Biochemist: The target is the STAS/SEC14 domain-containing protein from Chromatiales, possibly only one domain of it; its residues carry no chain prefix here. Its sequence: MIEQIQTGSPAILAFRLSGKLHDQDYRTFVPVIENAIAAAPGPVRLLVELIDFHGWDPKAAWDDFKLGIRHYADFERMALIGDKDWEAWMGQLAKPFTRATVRHFDAAEADAAWAWIREGT
The starting binder is an antibody Fv, with residues marked H: or L: and counted straight along each chain: VH: EVQLQQSGTVLARPGASVKMSCEASGYNFTFSFIHWLKKRPGQGLEWIGTIDIVPGEASYNQRFKGKAKLTAVTSTSTAYMELSSLTNEDSAVYYCTRSFRFFLFAVPIFYWGQGTTLTVSS VL: DIQMTQTTSSLSASLGDRVTISCRASQDVDGFLTWYQQKPDGTVKLLIYYAKKLESGVPSRFSGSGSGTDYSLTISNLEQEDVANYFCQQYESYHLTFGGGTKLEIK

Backbone model:
Amino acid sequence: MIEQIQTGSPAILAFRLSGKLHDQDYRTFVPVIENAIAAAPGPVRLLVELIDFHGWDPKAAWDDFKLGIRHYADFERMALIGDKDWEAWMGQLAKPFTRATVRHFDAAEADAAWAWIREGT
Amino acid sequence: EVQLQQSGTVLARPGASVKMSCEASGYNFTFSFIHWLKKRPGQGLEWIGTIDIVPGEASYNQRFKGKAKLTAVTSTSTAYMELSSLTNEDSAVYYCTRSFRFFLFAVPIFYWGQGTTLTVSS
Amino acid sequence: DIQMTQTTSSLSASLGDRVTISCRASQDVDGFLTWYQQKPDGTVKLLIYYAKKLESGVPSRFSGSGSGTDYSLTISNLEQEDVANYFCQQYESYHLTFGGGTKLEIK
């Protein structure tokens, strides 16, 4: 499931990911994120909260891949707030594969993640 | 530096099976698609299938269902393709290629293995 | 399946020329198209992704254009190092398909 978190800023998008993602999650999500990117005054900052997250089915993984390629230059920061299962998966996240700055935060560090994503805004 | 090292040339007889490997080195075997491609002389590249390394799920070109089987072992950062019931039509160079993605961040197919040549002859 | 067609299989041009290589998809691929360069030694290099975006380290004389079903790679100010095979690839579908390639030679 992909749920939007309100941020109070058009320059910051936030989402909560839970369970396993399916194609239908992306059908709902794509209009939301593309409209927000189009409305933003510049590159967007992204906060992603992972709650009992189990990854993607094959169709959803491909949807995410295509969307990421389309918009890879539209993001300047990403804060990832993980749970234990996500940390086991993300311990080897490729740091140089994106143009944006990506930082990982433990769930206990959520306030630090929000402070960082809001920095200079 | 990310590299894909494929296993060596295979000579096989019709009806046999072969399992070839694609070993990733450098960062981040997880959150990858590994794509397998077939190249015959005078023909374009043909997609065989793709494995999403975690959870290890594969999708296949209909033409290769029952012919190809894709697997991966994350502890050794190695993807595998098994081709069964070989015929002369399976003689080709086979490439593994890699793309990266994680939630809105992605790199297209960027890394290519050197290819594995398979020759099937009676 | 989405078929990718490059009708020109071979192209000959002079140093300093501008050439355009075309790629047509059998259905709309919404810009999910990549251009590759394959050198005579067989190495493959990504040039352009998402139809128009230049990969890091690729000379700016390479550019991509197009939308929908019709896409083009343009090489301006041809250099000897540009002698290669150029092919397109769509990734709108996970059933990846490739153009047949266009071999560029300098006359």
Every structure and binding outcome we discuss comes from computation; none was measured at the bench.

Biochemist: The first edit is H:Phe31Trp, in CDR-H1. The old Phe packs on the target's Trp56, Trp89 and Met90. Does H:Phe31Trp bring about stronger binding than that of the running best?

Structural biologist: No; predicted binding roughly matches the reference, so the starting design stays the running best. Trp31 touches Trp56, Trp86 and Trp89. One large aromatic replaces another against much the same tryptophan-rich surface, which probably explains the small effect.

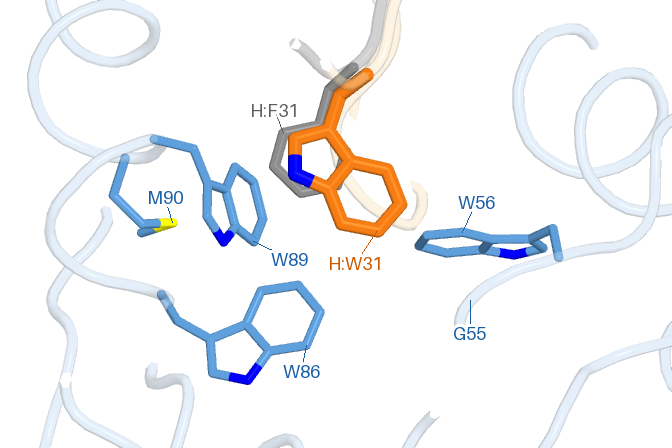
Close-up of H:Phe31Trp, with the old side chain in gray, the new one in orange and target residues, including Trp56, Trp86, Trp89 and Met90, in blue. In every panel, a dashed line is a polar contact in that particular model; the discussion ignores those that don't recur across predictions.

Biochemist: Next is H:Phe103Leu/L:Tyr91Phe, in CDR-H3 and CDR-L3. H:Phe103 packs on Phe15, Leu17, Phe29, Leu46 and Val48, and its backbone hydrogen-bonds to Asp64. L:Tyr91 packs on Ile69, with a backbone hydrogen bond to Trp62. Could you give me your verdict: a help, a hindrance, or neither for binding the target?

Structural biologist: A help, by prediction, and this candidate becomes the running best. H:Leu103 now packs on Trp56 and Leu80, while L:Phe91 packs on Phe65. Both backbone hydrogen bonds persist. Both new side chains are apolar, which may suit these greasy surroundings, but the edits came together and can't be credited separately.

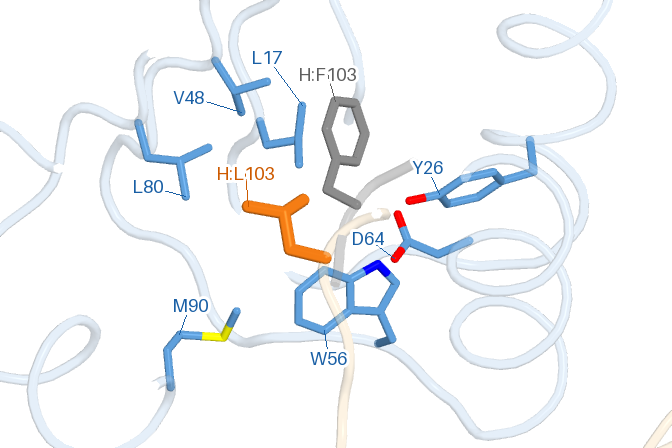
Close-up of H:Phe103Leu, with target residues including Leu17, Val48, Trp56, Asp64 and Leu80.

Biochemist: Now H:Phe31Gln/H:Arg98Pro. H:Phe31 currently packs on Trp89, and H:Arg98, in CDR-H3, has no steady target contact. What's the binding verdict?

Structural biologist: Indifferent: no real change is predicted, and the running best stands. Gln31 still packs on Trp89, and Pro98 remains without a steady contact. That preserved contact may be why losing the aromatic ring costs so little here, though a second edit is present.

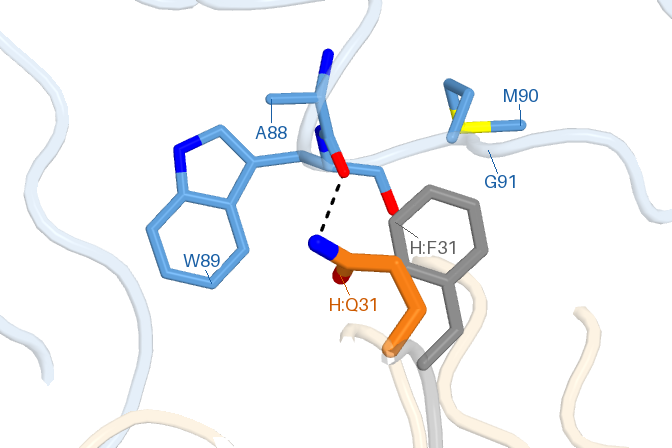
Close-up of H:Phe31Gln, the old binder laid onto the new pose, with target residues Ala88, Trp89, Met90 and Gly91.

Biochemist: Then H:Arg101Phe, in CDR-H3. The arginine packs on Trp56 but sits close to Lys20, which has the same charge. Does H:Arg101Phe disrupt the binder's association with the target?

Structural biologist: No, association is predicted to be promoted, and the edit is carried forward. Phe101 packs on Ala61, Trp62 and Phe65, along a target helix. The likely reason is that an uncharged aromatic suits that apolar surface and removes the like-charge clash with Lys20.

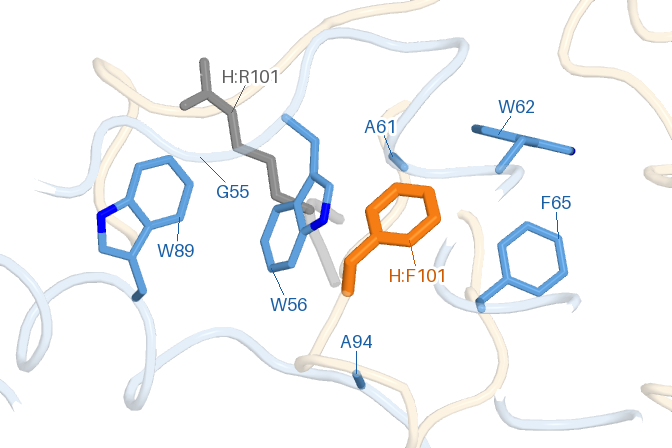
Close-up of H:Arg101Phe, with target residues including Trp56, Ala61, Trp62 and Phe65.

Biochemist: H:Phe31Ile/H:Phe101Val trims two aromatics. H:Phe31 now packs on His54 and Trp89, and H:Phe101 on Ala61, Trp62 and Phe65. Is binding to the target worse or better?

Structural biologist: Worse, according to the model, so the pair is dropped. Ile31 touches only Trp86, and Val101 reaches Trp56 and Ala61 but not Trp62 or Phe65. Smaller, non-aromatic side chains probably cover this surface less well, though the pair doesn't show which loss matters more.

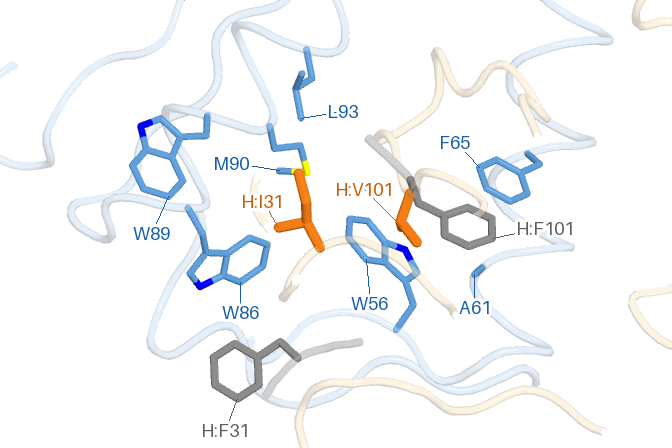
Close-up of H:Phe31Ile and H:Phe101Val, with target residues including Trp56, Ala61, Phe65, Trp86 and Trp89.

Biochemist: Next, H:Phe31Val/H:Leu103Ile. H:Phe31 packs on His54 and Trp89; H:Leu103 packs on Leu17, Val48, Trp56 and Met78. Does the pair bring about stronger binding than that of the running best?

Structural biologist: No, binding is predicted to weaken greatly, and the running best is kept. Val31 holds only Trp89, and Ile103 is left with Leu50 and Trp56. Ile is as greasy as Leu but branches differently, so shape may matter at 103; the Val31 edit clouds that reading.

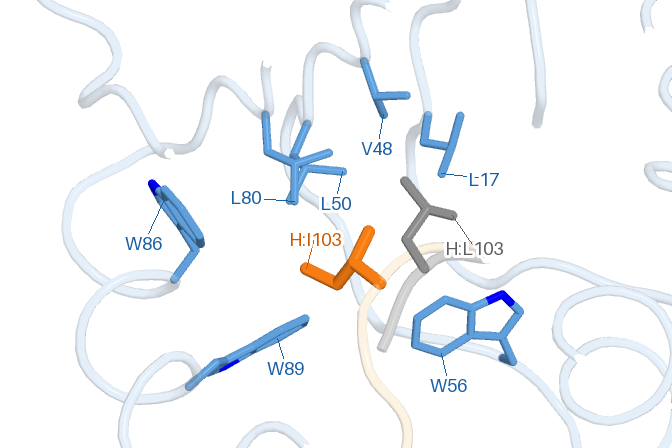
Close-up of H:Leu103Ile, with target residues including Leu17, Val48, Leu50, Trp56 and Leu80.

Biochemist: H:Leu103Phe/L:Tyr94Pro restores the original Phe at 103. Leu103 packs on Leu17, Val48, Trp56 and Met78, while L:Tyr94, in CDR-L3, packs on Pro58, Lys59 and Trp62. A help, a hindrance, or neither?

Structural biologist: A hindrance, in the model's view, and neither edit is kept. Phe103 packs on Leu17, Phe29, Val48 and Trp56, but L:Pro94 keeps only Trp62. The smaller proline's lost contacts are a plausible cause, though the return of Phe103 may contribute too.

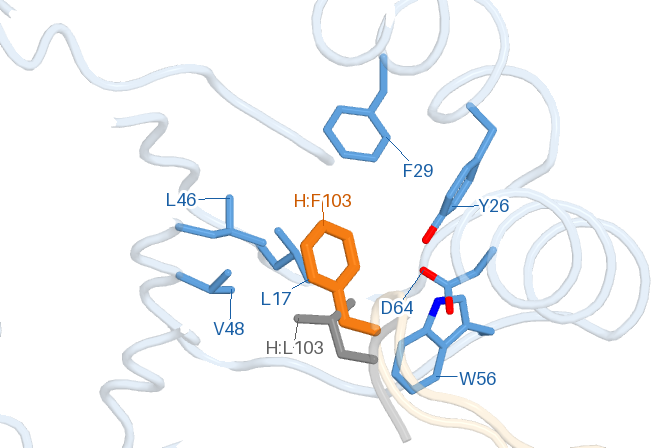
Close-up of H:Leu103Phe, with target residues including Leu17, Phe29, Val48, Trp56 and Asp64.

Biochemist: Now H:Thr50Gln/L:Glu92Tyr. H:Thr50, in CDR-H2, only grazes Pro58. L:Glu92, in CDR-L3, forms a salt bridge with Lys66, plus a backbone hydrogen bond to it. What's the binding verdict?

Structural biologist: Unfavorable: much weaker binding is predicted, and the running best stays. Gln50 gains packing on Pro58. Tyr92 keeps the backbone hydrogen bond but can't form the salt bridge, having no negative charge. That loss is a likely contributor, though the pair leaves its share unsettled.

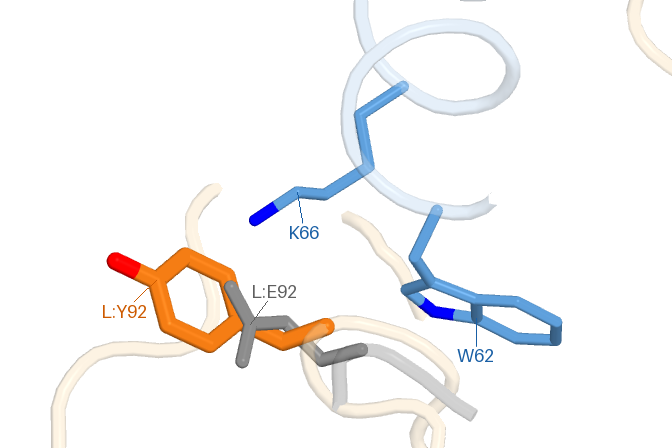
Close-up of L:Glu92Tyr, with target residues Trp62 and Lys66.

Biochemist: H:Val107Asp/L:Phe91Tyr comes next. H:Val107, in CDR-H3, packs on Ile69 and Phe97 and shares a backbone hydrogen bond with Lys95. L:Phe91 packs on Phe65 and bonds to Trp62 through its backbone. Does the pair disrupt the binder's association with the target?

Structural biologist: No, association is predicted to be essentially unaffected, and the running best is unchanged. Asp107 merely grazes Phe65, while L:Tyr91 packs on Trp62 and Phe65 and keeps its backbone bond. The whole pose shifts, so the contacts don't show clearly why the losses at 107 go unpunished.

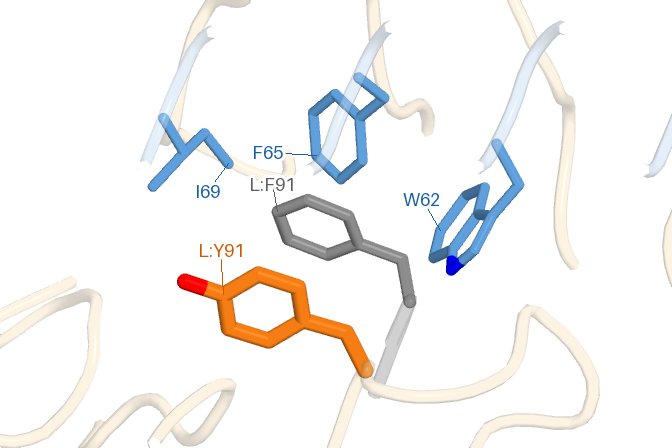
Close-up of L:Phe91Tyr, with target residues Trp62, Phe65 and Ile69.

Biochemist: Then H:Ile109Pro/L:Glu55Gln. Both old residues meet Lys95: H:Ile109, in CDR-H3, by packing, and L:Glu55, in CDR-L2, through a salt bridge. Is binding to the target worse or better?

Structural biologist: Worse, the prediction says, so both edits are discarded. Neither Pro109 nor Gln55 has a steady target contact. Gln is neutral and can't replace the charge pairing, which may explain part of the loss; the proline's share is unknown.

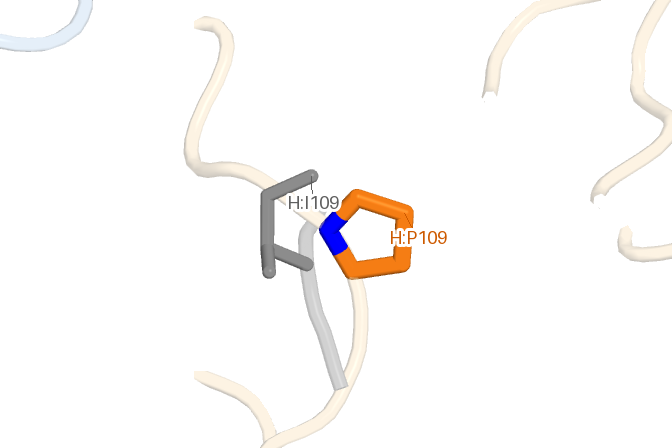
Close-up of H:Ile109Pro, the old binder laid onto the new pose, with no target residue close enough to be drawn.

Biochemist: A single edit now: H:Leu104Lys, in CDR-H3. Leu104 packs on Asp64, Leu67 and Gly68, and its backbone hydrogen-bonds to Asp64. Does H:Leu104Lys bring about stronger binding than that of the running best?

Structural biologist: No, binding is predicted to weaken severely, and the running best remains. The model no longer settles on a trustworthy placement for the binder, so there are no new contacts to read. Placing a positive charge where Leu met Leu67 is the probable problem.

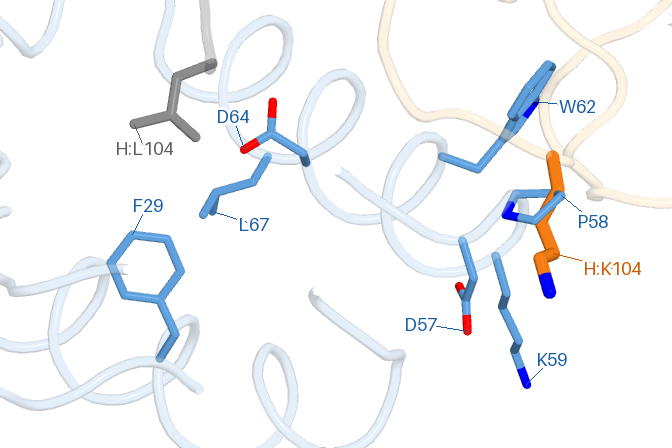
Close-up of H:Leu104Lys, the variant laid onto the earlier design's pose, with target residues including Phe29, Trp62, Asp64 and Leu67.

Biochemist: H:Phe31Val/H:Ser99Thr returns to position 31. Phe31 packs on His54 and Trp89, while H:Ser99, in CDR-H3, is only marginally in touch with Trp62. A help, a hindrance, or neither?

Structural biologist: A hindrance, as predicted, and the running best holds. Yet Val31 still packs on His54 and Trp89, and Thr99 is as marginal as Ser was. The contacts don't explain the drop; the lost aromatic ring at 31 is only a possible factor.

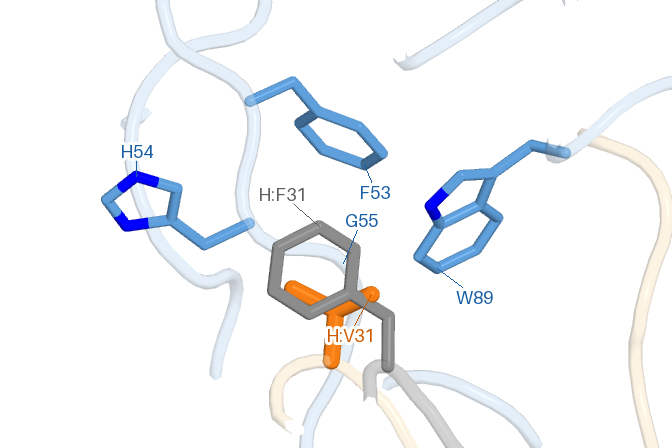
Close-up of H:Phe31Val, with target residues Phe53, His54, Gly55 and Trp89.

Biochemist: Next, H:Asp52Leu/H:Phe105Leu. H:Asp52, in CDR-H2, forms a salt bridge with Lys20 and packs on Pro58. H:Phe105, in CDR-H3, packs on Leu46, Phe75, Met78 and Thr98 and shares a backbone hydrogen bond with Phe97. What's the binding verdict?

Structural biologist: Favorable: stronger binding is predicted, and both edits are carried forward. Leu52 packs on Pro58 and Ala61, while Leu105 retains only Met78 in a shifted pose. An apolar side chain at 52 suits that pair of neighbors, but the contacts don't fully explain a gain that also costs a salt bridge.

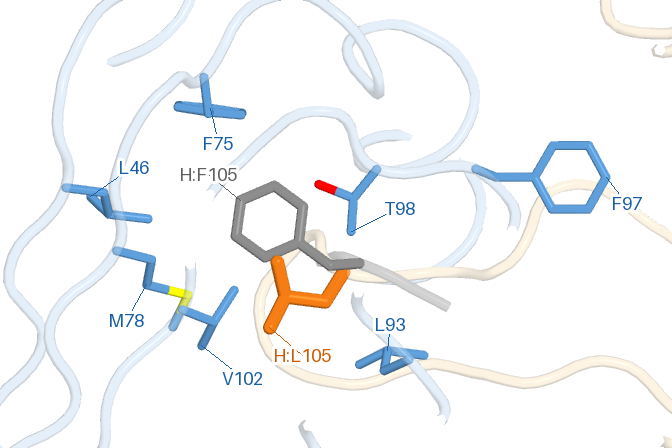
Close-up of H:Phe105Leu, with target residues including Leu46, Phe75, Met78, Phe97 and Thr98.

Biochemist: Now H:Ser99Asn/H:Val107Phe, both in CDR-H3. Ser99 currently packs on Phe65, and Val107 on Phe97. Does the pair disrupt the binder's association with the target?

Structural biologist: No, association is predicted to be promoted, and this becomes the running best. Asn99 packs on Trp62 and Phe65, while Phe107 covers Ala94, Lys95 and Pro96. Both side chains are larger than those they replace, which probably helps them cover more of the target; their shares can't be separated.

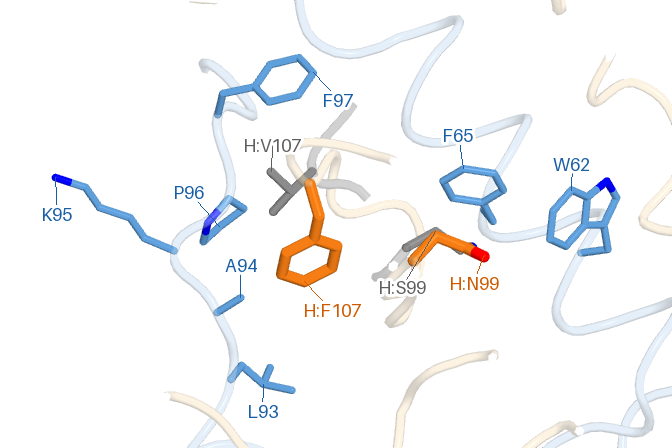
Close-up of H:Ser99Asn and H:Val107Phe, with target residues including Trp62, Phe65, Ala94, Lys95 and Pro96.

Biochemist: H:Phe110Tyr/L:Tyr49Arg follows. H:Phe110, in CDR-H3, packs on Trp62 and Phe65; L:Tyr49, a framework residue, packs on Phe97. Is binding to the target worse or better?

Structural biologist: Worse, on the model's reckoning, and the running best stays put. Tyr110 loses steady contact, and Arg49 just grazes Ile69. Adding polarity at 110 and charge at 49 probably suits these apolar neighbors poorly, but the two effects can't be told apart.

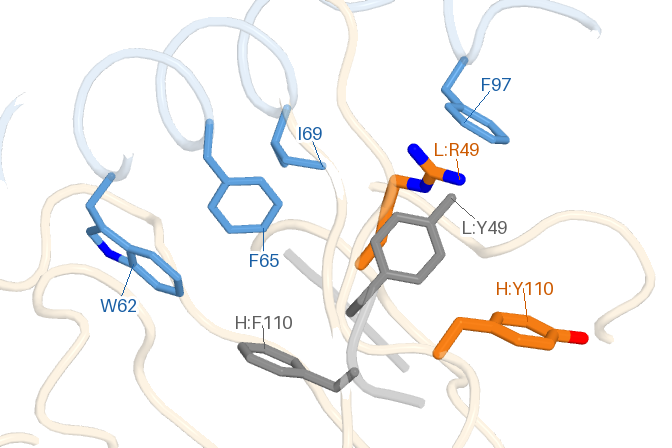
Close-up of H:Phe110Tyr and L:Tyr49Arg, with target residues Trp62, Phe65, Ile69 and Phe97.

Biochemist: Another single edit: H:Phe33Met, in CDR-H1. Phe33 packs on Pro58, Ala61 and Trp62. Does H:Phe33Met bring about stronger binding than that of the running best?

Structural biologist: No, binding is predicted to weaken, so Phe33 stays. Met33 touches the same three residues, so the list of contacts doesn't explain the loss. Losing an aromatic ring beside Trp62 may be the reason.

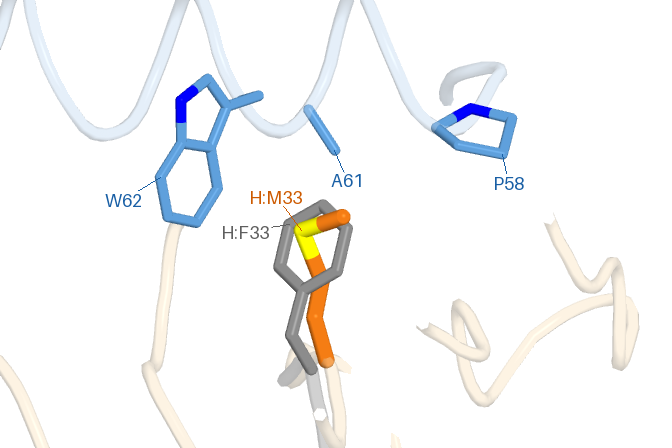
Close-up of H:Phe33Met, with target residues Pro58, Ala61 and Trp62.

Biochemist: And H:Phe101Met/L:Phe91Leu? H:Phe101 packs on Trp56, Ala61 and Phe65. L:Phe91 packs on Trp62 and Phe65, with its backbone bonded to Trp62. A help, a hindrance, or neither?

Structural biologist: A hindrance, and a large one by prediction; the running best is retained. Met101 keeps all three contacts and adds Asp64. L:Leu91 keeps Trp62 and the backbone bond but loses Phe65. Giving up two aromatics at once is the likely cost, with no way to divide it.

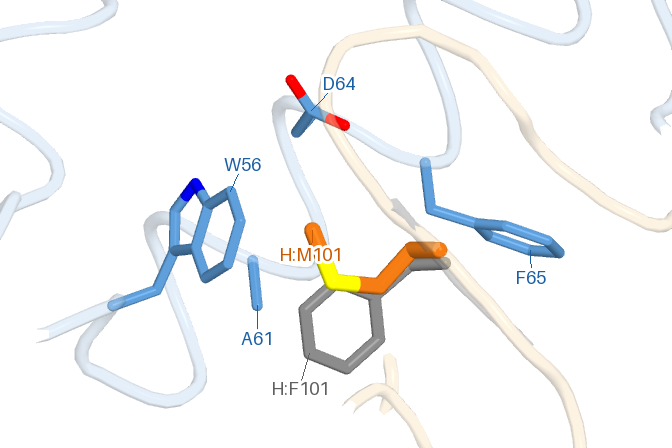
Close-up of H:Phe101Met, with target residues Trp56, Ala61, Asp64 and Phe65.

Biochemist: That was the last candidate. Which is the overall best?

Structural biologist: The one that introduced H:Ser99Asn/H:Val107Phe. It also carries H:Asp52Leu, H:Arg101Phe, H:Phe103Leu, H:Phe105Leu and L:Tyr91Phe, and is predicted to bind far more strongly than the start. Its sequences: VH: EVQLQQSGTVLARPGASVKMSCEASGYNFTFSFIHWLKKRPGQGLEWIGTILIVPGEASYNQRFKGKAKLTAVTSTSTAYMELSSLTNEDSAVYYCTRNFFFLLLAFPIFYWGQGTTLTVSS VL: DIQMTQTTSSLSASLGDRVTISCRASQDVDGFLTWYQQKPDGTVKLLIYYAKKLESGVPSRFSGSGSGTDYSLTISNLEQEDVANYFCQQFESYHLTFGGGTKLEIK

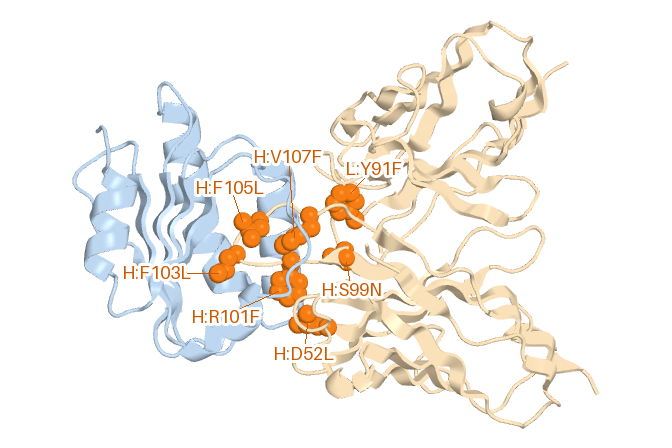
The whole final complex, with the target in pale blue, the binder in pale orange and the side chains that differ from the start as orange spheres.

Biochemist: So what does this target want from a binder?

Structural biologist: The predictions favor a greasy, largely aromatic surface built around CDR-H3. The clearest lessons come from single edits. Position H:101 favors Phe over Arg against Trp56, Ala61 and Phe65; Val and Met also fared worse there, though in pairs. H:33 favors Phe over Met beside Trp62, and H:104 wants an apolar side chain such as Leu, not Lys.

The rest is less certain because edits came together. Leu at H:103 looks better than Phe or Ile. Leu at H:52 and H:105, and Asn at H:99 with Phe at H:107, arrived in favorable pairs. H:31 tolerates Trp, and Gln in a pair, but every pair containing Ile or Val there lost. On the light chain, an aromatic at L:91 seems preferable to Leu, and L:Glu92 is worth keeping for its salt bridge with Lys66.

What to avoid, then, is charge placed against the apolar helix and strands, and aromatics trimmed around Trp62 and Phe65. Polarity isn't always penalized, as Gln31 shows, so each position deserves its own test.